Target, a pyruvate/ketoisovalerate oxidoreductase catalytic domain from unclassified Candidatus Aminicenantes: MKETLEIRWHGRAGQGVVTAAVTLADVLSSEKGKHVQAFPEFGAEKRGAPILAFNRISQKPIRSHSQVYYPDIVVVTDPSLLGLVDISEGAKDDAIFLMNTTFDVPLVRERLNLGKRKIYALDAYSIARHELGRAIPNVPMVAALVKILSLMDLDKFRENIKVSLAKKLRPEVVEMNLRTIDRAFNEVKEG

Starting minibinder: MSEIPEEFKDIIEILQKKYPDLKVKFTDDIKNIEIYIYYENGDKYVYLKNLKTGKEYEAYITKKQ

Predicted complex (target, then binder):
């Protein structure tokens, strides 16, 4: 049994990748007995630069105050990163990859030497552009991750996101995000 | 650049108000700072570790009762 699930997010500064990790943690924290961390890798960066964010999820208290070196899950929020940084660095042999890309997954697997690891993909930019009016991938990527890891069923996830967002956003914007979630659940596929 | 990520601006302010000795210069100091947001038993809190000094700081952001 894995005691703690460790997630590494690859994104670009200004695209809400840290927000995605925090959102996932906030949504999961409504579950009794869940212990969740969210944290960024800070660094000197300019807008658009590659950045990292992380989560730990456990049914037991999390005692680690360290970076994630050996992720169980790797999330790539921008397809340009697939050729720019080593997204497989430290990833476990059975790590799962989730990618915002329209690239051919068998080709990505070969070029990045991902072996037999599971790879999931969706076009998060298209979903976000259409449903939110902005091509910001954080919400659809969180939704896709919840789906592929079975962290929460869709109805519960929609309710938790709705409660969280209603504190800050108007009802029509909340509904836009709910549609984004629905599409991400339906469109993420194993490649 | 010396910018705090938008997601953490309020969190850093909470820590700095509680700990006057926490002075973060967001060029070089950021590289030596680790920040963790925890969700545990309905509480949300932040933990900050300064890797150069070894000092650790924590504050509740949301505390239930």

The site centred on the target strand running from H35 to P40, with helical V18, T19 and D26 and loop residues F42 and H65 nearby. The binder paired its first strand with the target's and set its first helix against V18 and T19. All structures here were computed, and every effect on binding reflects a calculated assessment of the interface rather than an experiment. Each variant was compared with the baseline, the best design up to that point.

M1→P + E40→R had a neutral predicted effect, and the baseline stayed. The binder's first residue only grazed target E45 in either form. Arginine lay against target H35 as glutamate had, suggesting that charge mattered little there.

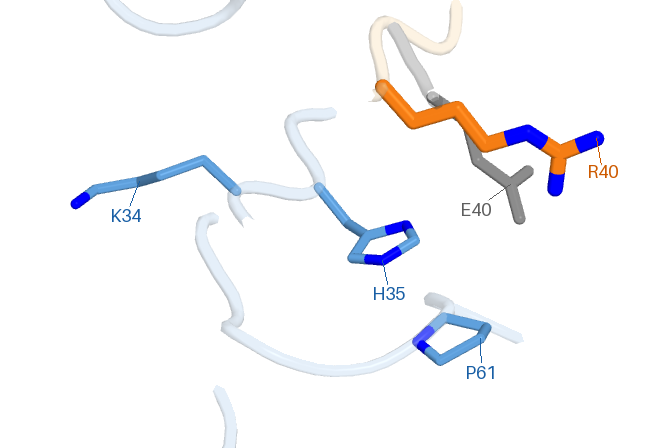
E40→R near target K34, H35 and P61, with the old side chain gray, the new one orange and target residues blue. Throughout, dashed lines are the polar contacts of just the one model drawn; the text goes by what most predictions agree on, which may be fewer bonds.

I30→L + Y47→W outperformed in silico and became the baseline. Binder loop residue 30 traded packing on target F42 for a backbone hydrogen bond with G43. In the second strand, tryptophan lost tyrosine's hydrogen bond to target H65 but still packed against it, a role suited to its broad ring. Binder E34 and Y36 also gained contact with target F42. Either change could have been responsible.

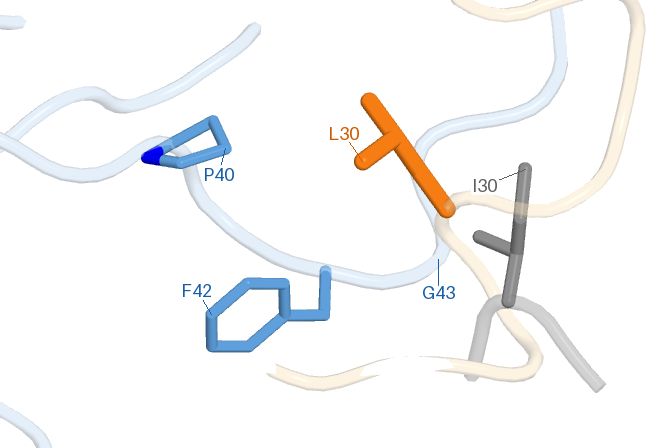
I30→L beside target P40, F42 and G43.

E7→H + L30→Y + E40→I was a poorer predicted binder and was dropped. Histidine still met target V22, but tyrosine lost the backbone bond to target G43, and isoleucine could not keep glutamate's hydrogen bond to target H35. Those lost bonds offered a plausible explanation.

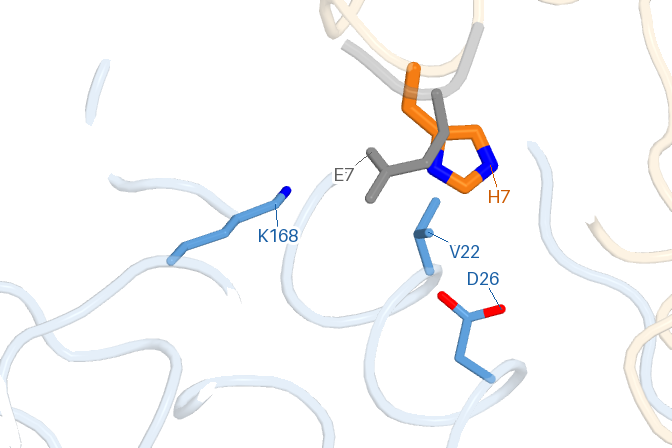
E7→H with target V22, D26 and K168.

P5→L + Y36→W + E40→P underperformed severely in silico, yielding no reliable binding pose. In the baseline, binder P5 had touched target V18, Y36 had nestled among target F39, F42, H65 and S66, and E40 had bonded to target H35. Tryptophan may have been too bulky, or proline, which lacks a backbone NH, may have disturbed the pairing strand.

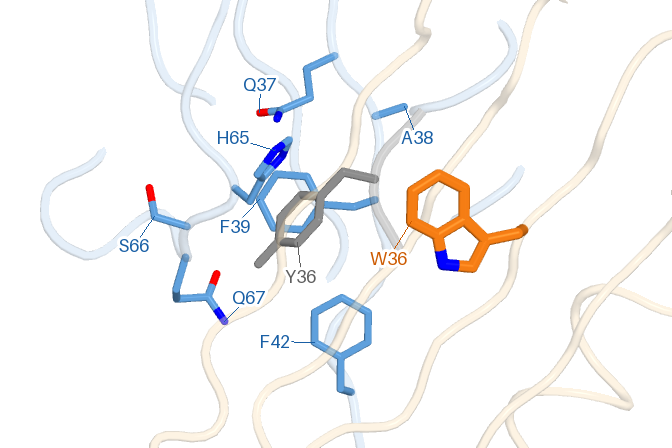
Y36→W, overlaid on the baseline pose, among target Q37, F39, F42 and H65.

With F8→S + N41→Q + W47→L, the predicted effect was negative, and the binder could not be placed with confidence. Serine removed the ring that had covered target V18, V22 and P40, while leucine removed the one against target H65. Binder N41 had bonded to target S29 through its backbone, which glutamine could in principle also do, so lost packing seemed the likelier cause.

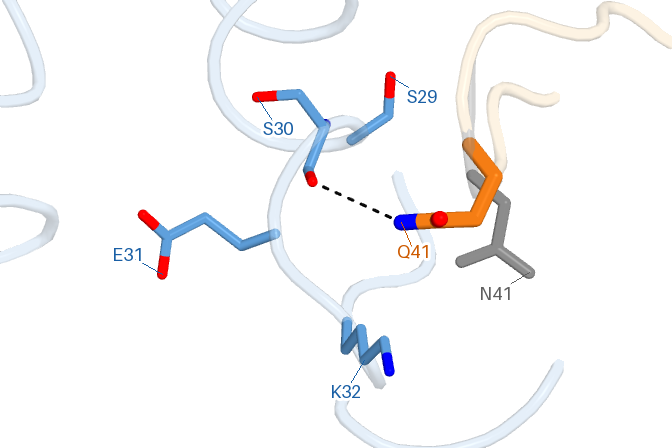
N41→Q near target S29, S30, E31 and K32.

E34→L + Y38→I performed about as well as the baseline in silico and was not kept. Position 34 left target F42, and isoleucine gave up tyrosine's hydrogen bonds to target Q37, S64 and H65. Either those bonds were worth little, or new packing elsewhere on target F42 and V22 compensated.

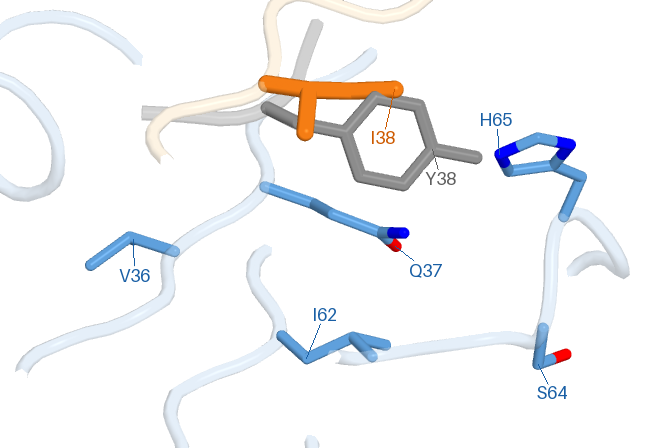
Y38→I facing target Q37, I62, S64 and H65.

L30→H + E34→K + W47→T gave a much poorer predicted binder, with no dependable pose. The replaced residues had contacted target G43, F42 and H65, respectively. Small threonine could hardly cover H65 as tryptophan had, although the loss could not be pinned on one change.

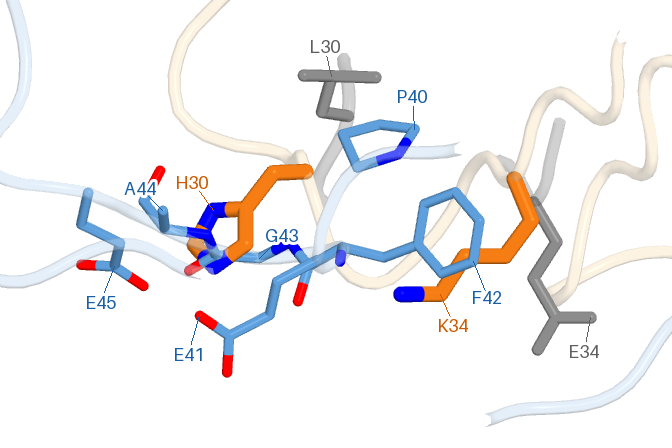
L30→H and E34→K, overlaid on the baseline pose, beside target P40 through E45.

S2→A + K31→R left predicted binding essentially unchanged, so the baseline stood. Alanine lost serine's faint contact with target A44 and E45, while arginine settled against target G43 and E45. This exchange between the binder's loops brought no evident net gain.

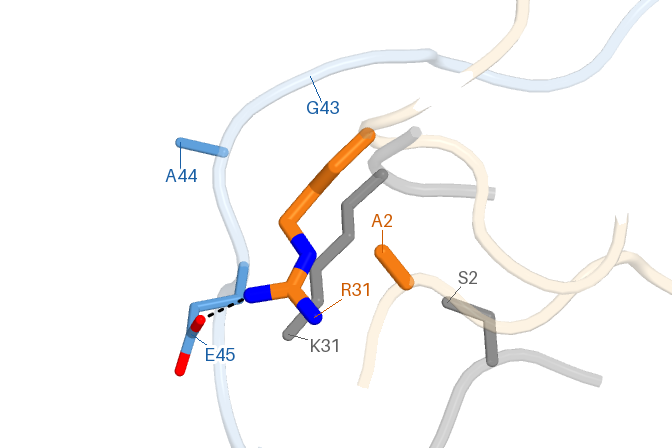
K31→R and S2→A near target G43, A44 and E45.

E34→K + Y36→H was a better predicted binder and was carried forward. The smaller histidine ring kept the packing on target F39 and H65 and added a hydrogen bond to Q37. Lysine made no lasting contact, and both positions released target F42, which binder L30 and I33 took up. Binder W47 also gained a hydrogen bond to target H65. E34→K was evidently tolerable in this setting.

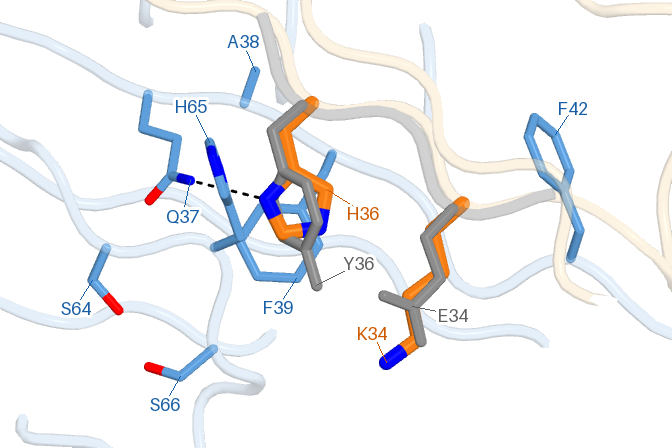
Y36→H and E34→K with target Q37, F39, F42 and H65.

E3→Y + I11→Y + H36→F + K64→I outperformed in silico and replaced the baseline. Tyrosine 3 gave the binder's helix a new foothold on target A13 and G14, whose small size leaves room for a ring. Isoleucine 64 reached target S30, while tyrosine 11 merely brushed target V22. Phenylalanine 36 packed on target Q37, F39 and H65 without histidine's hydrogen bond. Binder Y39 gained a bond to target D26, whereas Y38 lost its bonds to target Q37 and S64. Broader packing probably outweighed the losses.

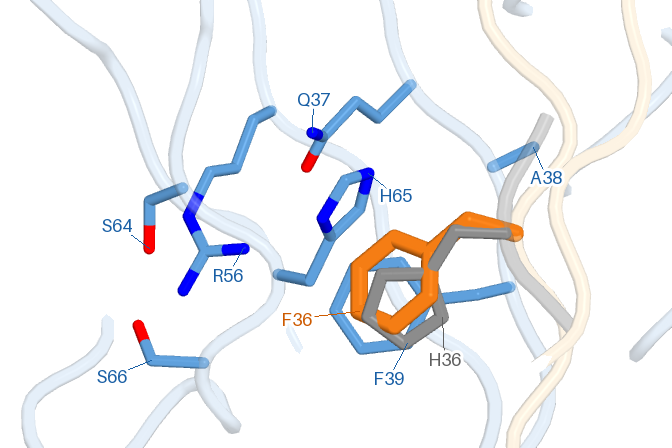
H36→F among target Q37, F39, R56 and H65.

For D10→P + T27→E, the predicted effect was negative, and both were discarded. Neither position held a steady target contact before or after, but binder Y3 slipped off target A13 and G14. Proline within the first helix may have distorted it enough to displace that tyrosine.

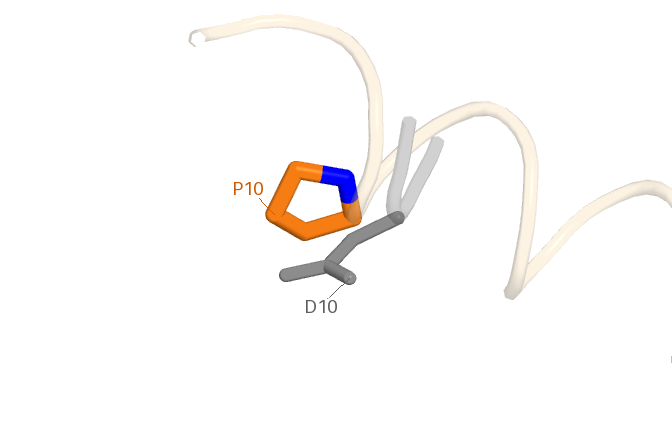
D10→P, with no target residue close enough to be drawn.

Y3→L + F36→L + E40→K + W47→E underperformed in silico. Leucine 3 abandoned target A13 and G14 for E45, while leucine 36 kept the same neighbours and lysine 40 rested on target H35. Glutamate 47 replaced packing on target H65 with a hydrogen bond. The aromatic surface given up may have been worth more than that bond.

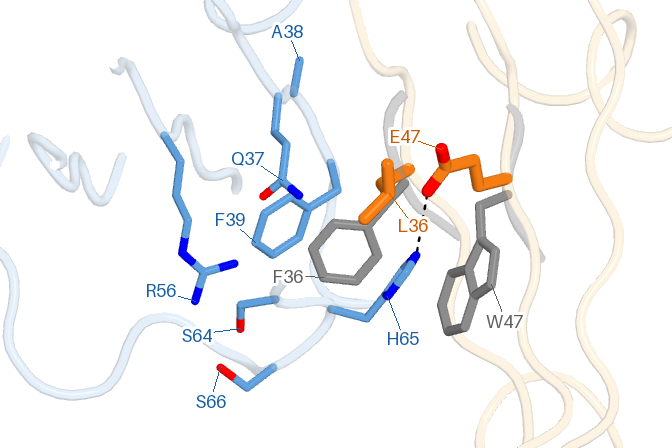
F36→L and W47→E near target Q37, F39 and H65.

F8→Y + F36→K + I37→Q + Y39→F had a strongly negative predicted effect, and no trustworthy pose emerged. The variant brought a hydroxyl to the side chain facing the nonpolar target residues V18, V22 and P40, and a charge to the one facing target F39. It also altered the residue paired with target A38 and removed the hydroxyl bonded to target D26. Any of these could have contributed.

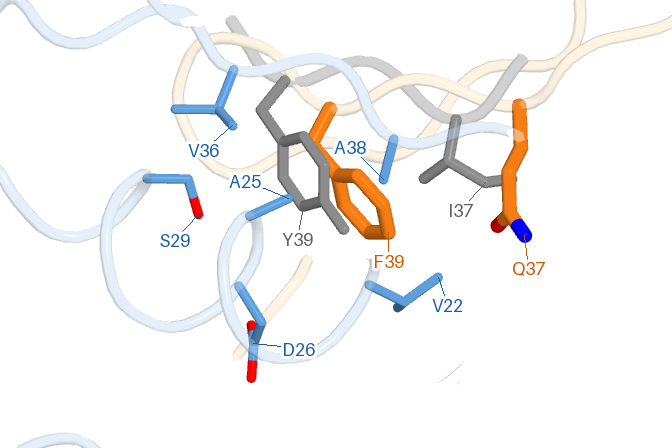
Y39→F and I37→Q with target V22, D26, V36 and A38.

P5→L + F8→L + N32→D proved a better predicted binder and became the baseline. Leucine 8 kept hydrophobic contact with target V18 and P40 but released V22. Leucine 5 left target V18 and just skimmed F42, and position 32 stayed clear of the target. The gains appeared elsewhere: binder S2 and the Y3 backbone bonded to target E45, and Y3 packed on target R47. The helix may have seated more favorably.

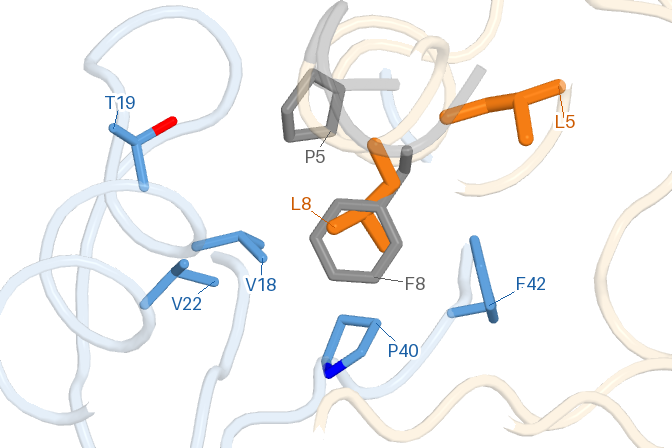
F8→L and P5→L near target V18, V22, P40 and F42.

E7→I + F36→K + I37→L underperformed by a wide margin in silico. Glutamate 7 had bonded to target T19 and to the backbone NH region of V18 and T19, a natural place for a carboxylate; isoleucine retained only packing on V18. Lysine 36 gained hydrogen bonds to target S64 and H65 but brought its positive charge near target R56. Leucine 37 preserved the strand pairing and touched target V22. The lost glutamate bonds and charge repulsion were the likeliest culprits.

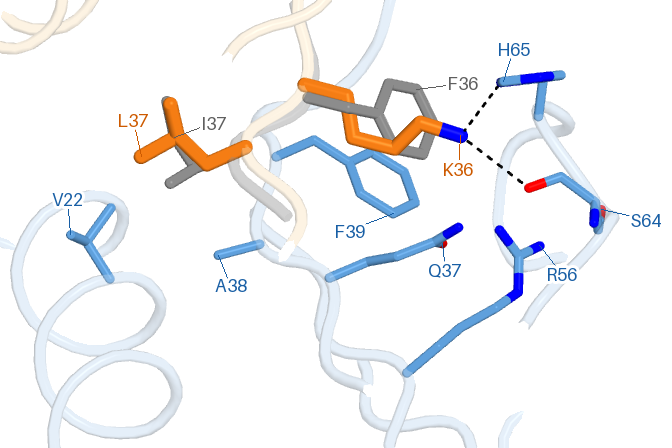
F36→K and I37→L with target V22, F39, R56 and H65.

Y11→Q + I37→F + Y39→F was a far poorer predicted binder, although the backbone pairing survived. Glutamine lost a marginal contact with target V22, which phenylalanine 37 now packed against. Phenylalanine 39 stayed on target A25, D26 and S29 but had no hydroxyl to bond with D26. Binder L8 also left target P40, and I64 left target S29 and S30, suggesting that added bulk or the missing bond had shifted the binder.

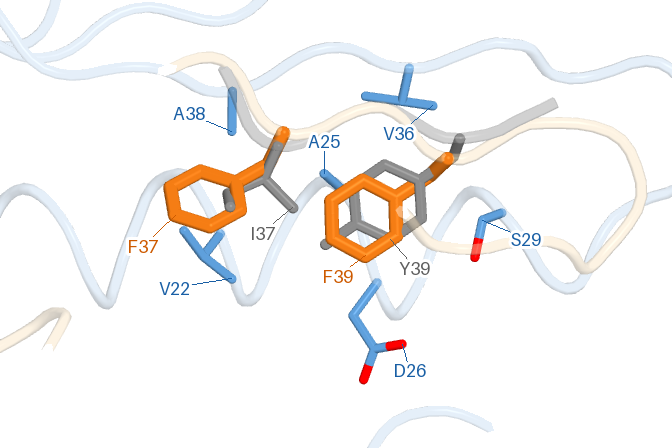
Y39→F and I37→F beside target V22, A25, D26 and A38.

The best design overall was the baseline established by P5→L + F8→L + N32→D. It far outperformed the starting binder in silico and had a confidently modelled interface.

Final minibinder: MSYILEELKDYIEILQKKYPDLKVKFTDDLKDIKIFIYYENGDKYVWLKNLKTGKEYEAYITKIQ

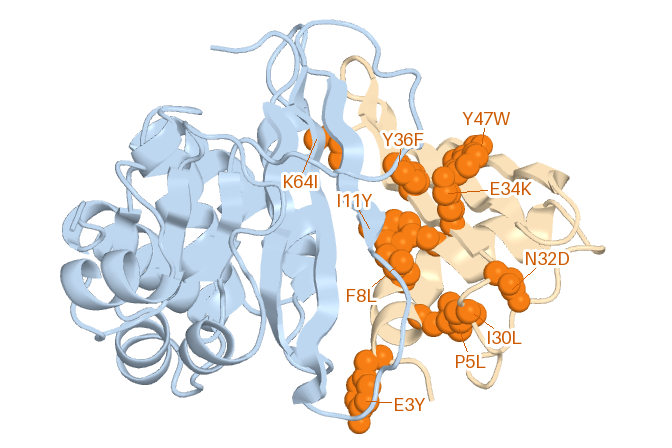
The final complex, with the target pale blue, the binder pale orange and side chains that differ from the start as orange spheres.

The predictions favored a binder whose I37 and Y39 paired backbone to backbone with target A38 and V36, with the Y39 hydroxyl reaching target D26. Along the binder's strands, they favored an uncharged ring at 36 against target F39 and H65, tryptophan at 47 on H65, and isoleucines at 33 and 35 on target F42. In the helix, they favored tyrosine at 3 by target A13 and G14, glutamate at 7 bonded to target T19, and hydrophobic I4 and L8 over target V18 and P40. Binder positions 38 and 40 allowed some latitude.

Because changes always came in groups, the warnings were tentative. The predictions disfavored variants with proline at binder 10 or 40, lysine or tryptophan at 36, serine at 8, a nonaromatic residue at 47, or replacements for E7, I37 or Y39.